# Reading a minibinder interface on a DUF4375 protein

The binder covered a largely helical surface of a DUF4375 domain-containing protein from Terriglobia, where aromatic and aliphatic side chains lay among polar and acidic ones. It was a 74-residue minibinder that faced this surface mainly with its third and fourth helices.

Target sequence: MDADSSRRTWQVLELSDADLLEAIQRILTERASGDPYGEDGAFAANIANLSPGLRAMAATHWLDISLALDSITWHFGNFGEPGLVAATEAGLRELGLHELAGCFAEARDLMIPLLSHCTEADGNPYDILNQSGLQERGKELDTRAEAIADLARDESLIYEAWIQYARQHPERVFDV

Starting binder sequence: MSKREEFKEEAKEILSDFGVDDEELLEEIVDLYAKFVDVSFFDSTVPFAKFLKKRTGNKRAASRLIRLFVRFLQ

Every structure here, and every rise, fall or lack of change in binding, was a computational estimate rather than a measurement. Each variant was built on, and compared with, the template, meaning the best design up to that point. Residues belong to the binder unless labelled as the target's.

## 1. K53A, K59R and R67L

K53 hydrogen-bonded to the backbone of target A68 and lay against target L69. K59 touched target D70, and R67 touched target Y37. Basically, these mutations pushed predicted binding far downward, and the template stayed.

The variant had no reliable pose from which to read contacts. Shortening two long basic side chains may have removed support, but no single mutation could be blamed.

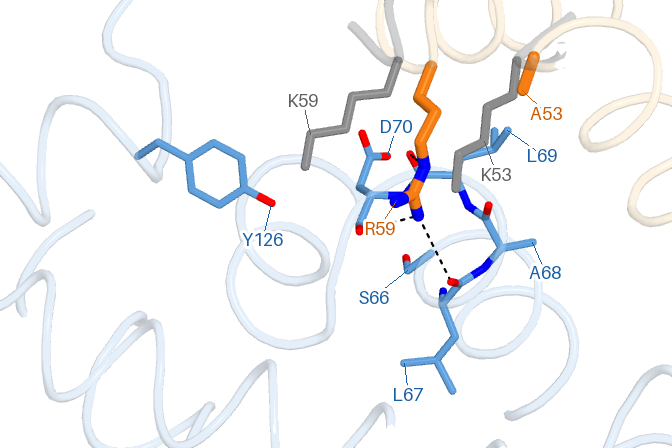
K59R and K53A near target A68, L69 and D70, with old side chains gray, new ones orange and target residues blue. These views use one predicted model apiece and draw its polar contacts as dashes; a bond that most other predictions lack is treated as absent in the text.

## 2. S40P

S40, in the loop before helix 3, hydrogen-bonded to target T29 and the backbone of target Q25. Binding was evaluated for S40P, which neither helped nor hurt in the prediction and was not kept.

Proline rested against target T29. Its packing and rigidity perhaps offset the lost hydrogen bonds.

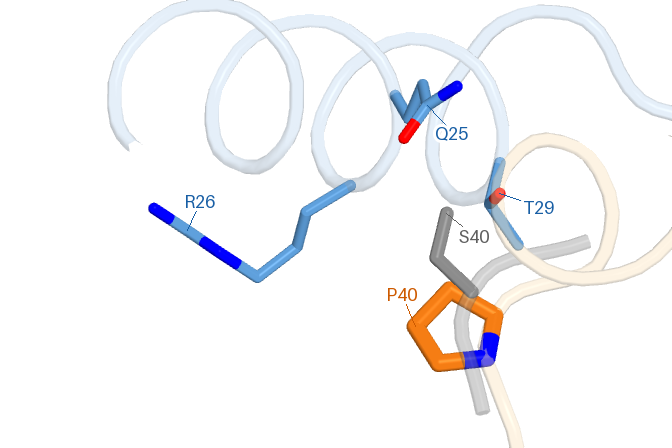
S40P beside target Q25, R26 and T29.

## 3. G57K

G57, between helices 3 and 4, had no lasting contact with the target. The predicted verdict on G57K was neutral, so the template stood.

Lysine found no partner either, which probably explained the indifference. Elsewhere, Q74 left target G34.

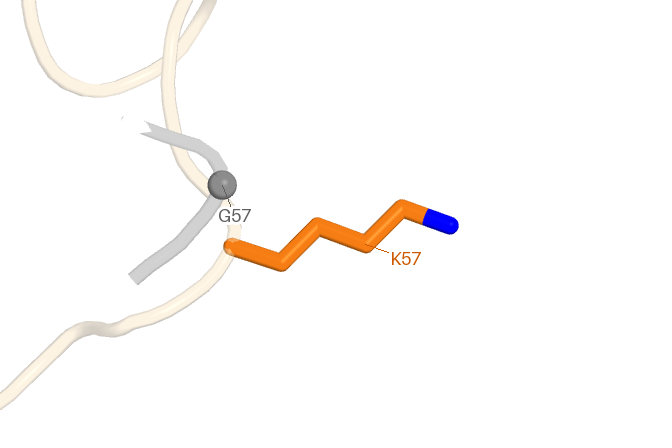
G57K, with no target residue close enough to draw.

## 4. V46P, K50F and S63V

V46 sat against target I65 and Y159, K50 formed a salt bridge with target E155, and S63 hydrogen-bonded to target N78. On the matter of these mutations, predicted binding suffered, and they were dropped.

P46 touched target H61 instead, F50 made no regular contact, and V63 only grazed the target. Losing both polar interactions could have contributed, as could proline's tendency to disrupt a helix.

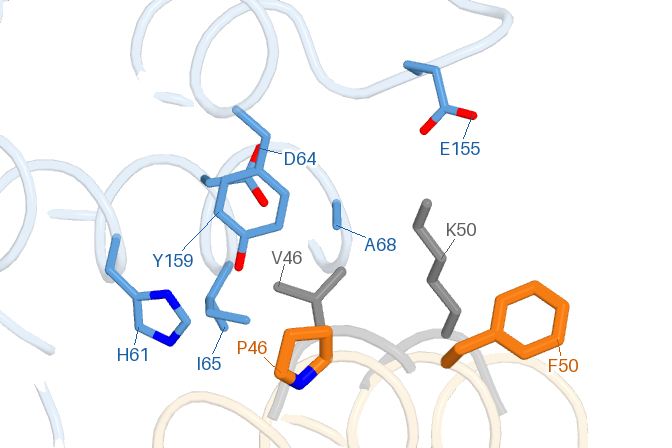
V46P and K50F near target H61, I65, E155 and Y159.

## 5. A49K

A49, on helix 3, touched target L69. A49K was flagged as probably tighter than the template in the model, and was carried forward.

Lysine formed a salt bridge with target D64 and lay along target I65, A68 and L69. Both parts of the side chain seemed useful: the hydrocarbon stem covered a nonpolar patch, while the charged tip reached the acid beside it. Helix 4 contacts also shifted, with R60 gaining a salt bridge to target D70.

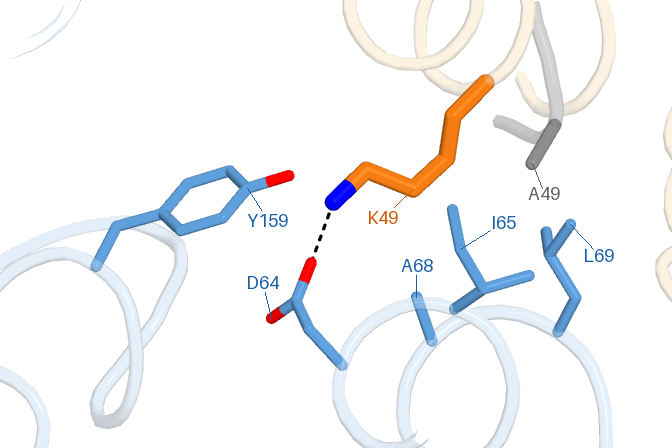
A49K among target D64, I65, A68 and L69.

## 6. D43I and I66M

D43 rested on target Q25, while I66 only brushed target Y37, I65 and L69. Basically, the pair moved predicted binding upward, and both entered the template.

I43 kept the contact with target Q25, M66 settled onto target I65 and L69, and L52 also reached target L69. Flexible methionine may have fitted this patch better than branched isoleucine, and removing an acid near target E22 may have eased repulsion. Their contributions could not be separated.

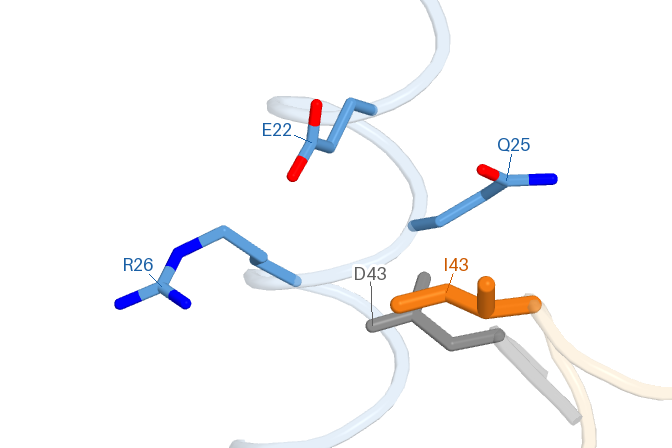
D43I near target E22, Q25 and R26.

## 7. S40P, S63T and Q74L

S40 hydrogen-bonded to target T29, S63 did so to target N78, and the terminal Q74 touched target D35. Binding was evaluated for the trio, which was predicted to help and became the template.

P40 and L74 stayed against their old partners. T63 packed against target L69 and W74 and hydrogen-bonded to the latter, plausibly because threonine adds a methyl group while keeping a hydroxyl. S40P alone had been neutral earlier, which hinted that the benefit came from the other mutations or the combination.

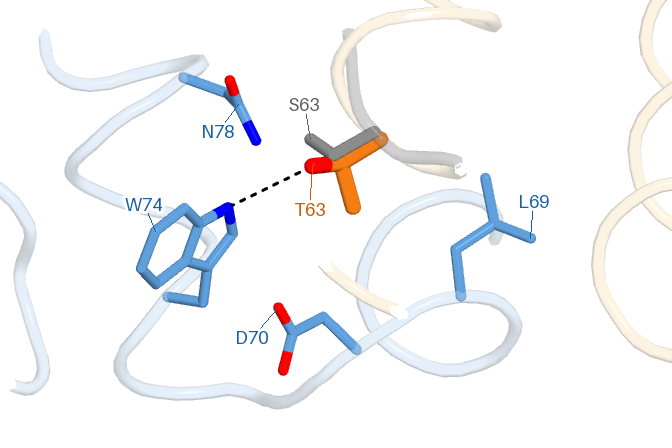
S63T among target L69, D70, W74 and N78.

## 8. K54R and M66N

K54 had no persistent target contact, whereas M66 covered target I65 and L69. The predicted verdict was a large loss, and neither mutation was kept.

R54 remained unengaged. N66 held target L69 but lost I65, and T63 and V70 each lost a contact too. A shorter, polar amide was probably a poor cover for this nonpolar patch.

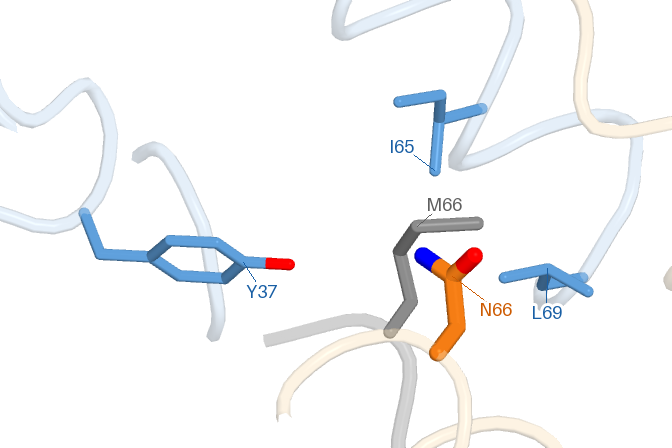
M66N near target Y37, I65 and L69.

## 9. K12R, K35E and M66N

K12 and K35, on helices 1 and 2, did not engage the target, while M66 lay on target I65 and L69. As for these mutations, predicted binding suffered, leaving the template unchanged.

R12 and E35 stayed off the interface. N66 hydrogen-bonded to target Y37 but again lacked the contact with target I65, and the new bond apparently did not compensate.

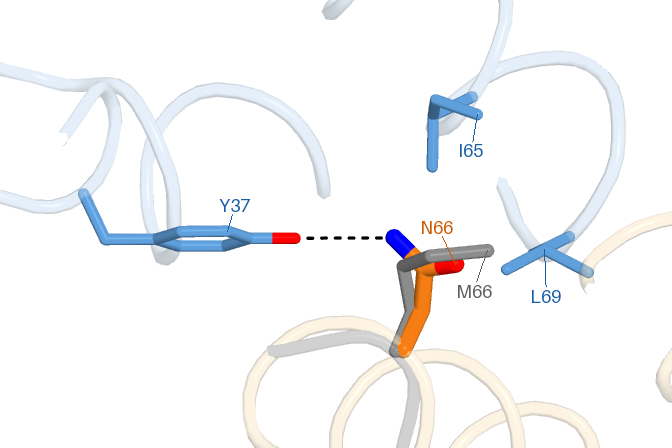
M66N with target Y37, I65 and L69 around it.

## 10. E13Q, S44A and M66N

Neither E13 nor S44 had a regular target partner; M66 had target I65 and L69. This variant was flagged as probably looser than the template in the model, and was set aside.

Q13 and A44 gained no partners, and N66 again exchanged target I65 for a hydrogen bond to target Y37. Three predicted losses with different companions made M66N the likely common cause, although it was never tested alone.

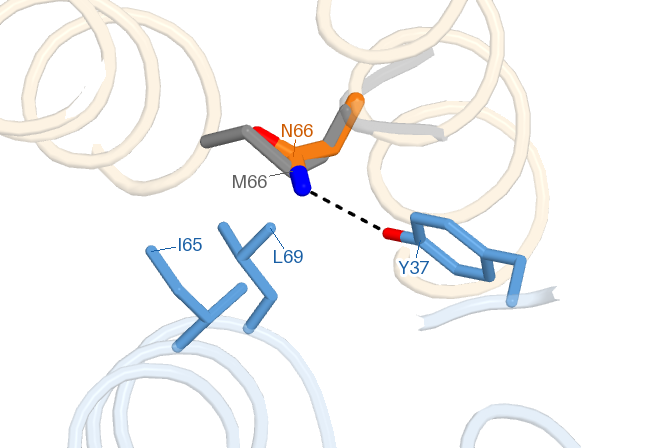
M66N alongside target Y37, I65 and L69.

## 11. T63W and R71Y

T63 touched target L69 and hydrogen-bonded to target W74, while R71 formed a salt bridge with target D35. Basically, the pair drove predicted binding downward and was discarded.

W63 touched target W74 and N78 without the hydrogen bond, Y71 had no stable partner, and R60 lost target D70 and Y126. Tryptophan's bulk may have displaced its neighbours, though the missing salt bridge to target D35 could also have mattered.

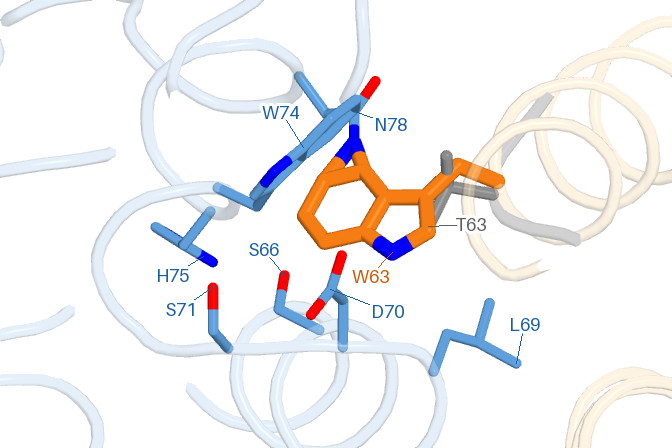
T63W near target L69, D70, W74 and N78.

## 12. F42Y, I43S and M66Q

F42 nestled among target Q25, L28, A32, A58, H61 and W62. I43 touched target Q25 and R26, and M66 touched target I65 and L69. Binding was evaluated for these mutations, which hurt it badly in the prediction, so the template remained.

Y42 kept most of its neighbours and hydrogen-bonded to the backbone of target A32. S43 scarcely reached the target, while Q66 kept both partners. All three sites became more polar, so the cost of burying polar groups may have added to the lost packing.

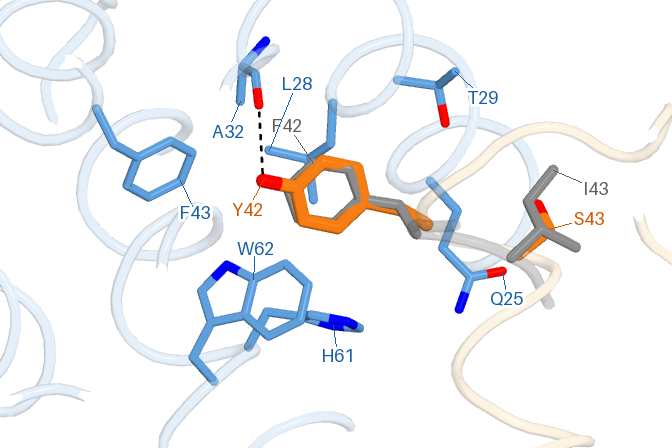
F42Y and I43S near target Q25, L28, T29, A32, H61 and W62.

## 13. R60F

R60 formed a salt bridge with target D70 and lay against target W74 and Y126. The predicted verdict on R60F was neutral, and arginine was retained.

Phenylalanine kept both aromatic partners without the salt bridge. Either the charge pair contributed little, or ring packing made up for it.

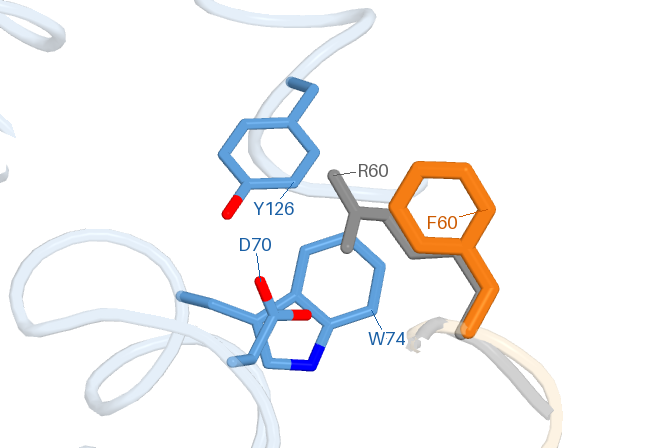
R60F beside target D70, W74 and Y126.

## 14. F18H, A34E and P47E

F18, A34 and P47, on helices 1, 2 and 3, all lacked sustained target contact. On the matter of these mutations, predicted binding improved, and all were carried forward.

None of the new side chains engaged the target. The backbones of F41 and F42 gained hydrogen bonds to target T29, but so had those of several poorer variants, and the contacts did not explain the gain. Replacing a proline within helix 3 may have steadied the binder.

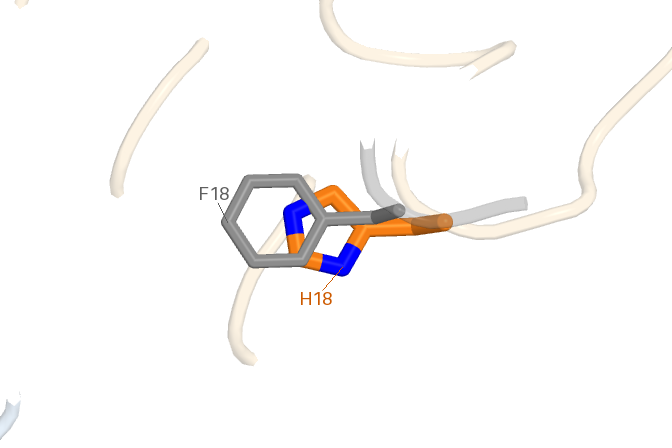
F18H, with no target residue near enough to show.

## 15. F42L and I43F

F42 packed among target Q25, L28, T29, A32 and H61, and I43 leaned on target Q25. The pair was flagged as probably far looser than the template in the model, and was not adopted.

No dependable pose emerged. Leucine may have underfilled the space left by the ring, or phenylalanine may have crowded the neighbouring position.

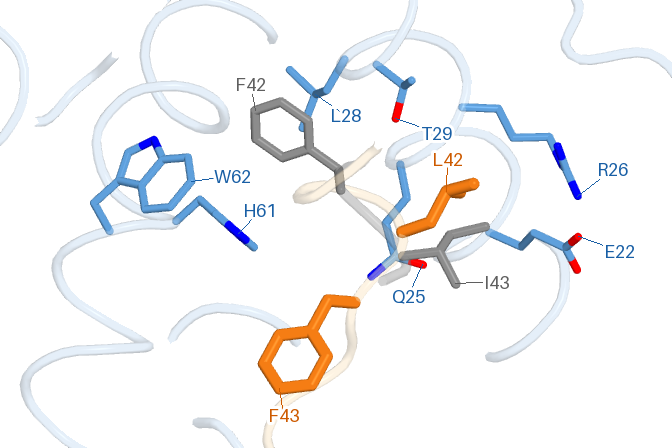
F42L and I43F near target Q25, R26, L28, T29 and H61.

## 16. K53V, K59H and R60L

K53 touched target A68, K59 touched target D70, and R60 touched target W74 and Y126. Basically, these mutations moved predicted binding nowhere, and the template stood.

V53 kept its partner. H59 hydrogen-bonded to target D70 and the backbone of target L69 and touched target W74, while L60 lost target Y126. Gains and losses may have cancelled.

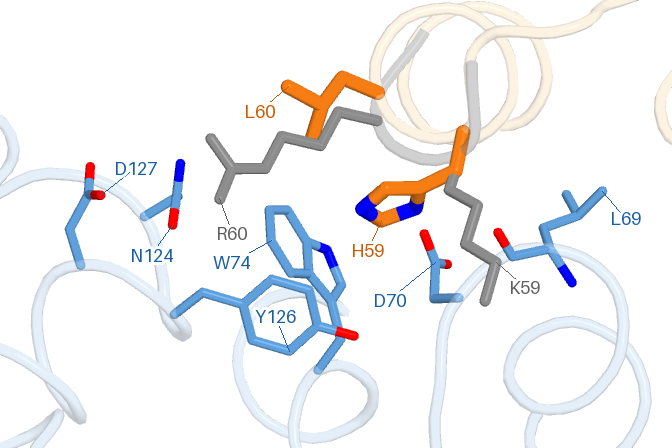
K59H and R60L near target L69, D70, W74 and Y126.

## What the predictions favored on this target

Variant 14 was the best overall, with a confidently modelled interface and far better predicted binding than the start. It carried F18H, A34E, S40P, D43I, P47E, A49K, S63T, I66M and Q74L.

Final binder sequence: MSKREEFKEEAKEILSDHGVDDEELLEEIVDLYEKFVDVPFFISTVEFKKFLKKRTGNKRAATRLMRLFVRFLL

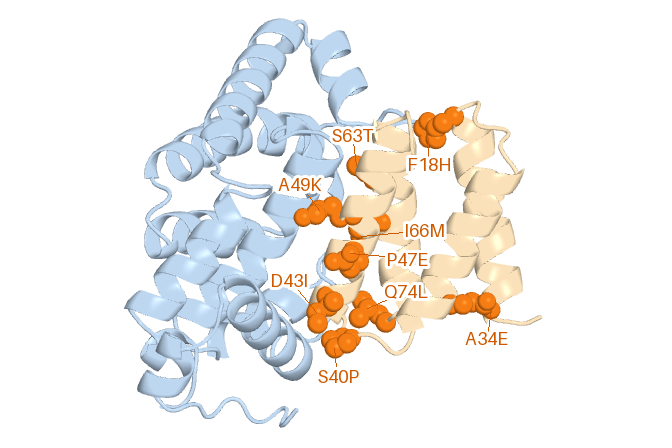
The final complex, with the target pale blue, the binder pale orange and side chains that differ from the start as orange spheres.

On helix 3, the predictions favored phenylalanine at 42 among target L28, A32 and H61, isoleucine at 43 against target Q25, and lysine at 49 reaching across target I65, A68 and L69 to D64. A49K was the only gain traced to a single mutation. The best design also kept backbone hydrogen bonds from F41 and F42 to target T29, V46 against target Y159, and K50 paired with target E155.

On helix 4, they favored a small hydroxyl-bearing residue at 63, threonine in the best design, and methionine at 66 over target I65 and L69, with R67 and V70 resting on target Y37. Positions 40, 57 and 60 tolerated the single substitutions tried.

The predictions argued most consistently against a polar amide at 66. On evidence from combined mutations only, they also discouraged replacing F42 and I43 together, putting proline at 46 or tryptophan at 63, and giving up the salt bridges of K50 and R71.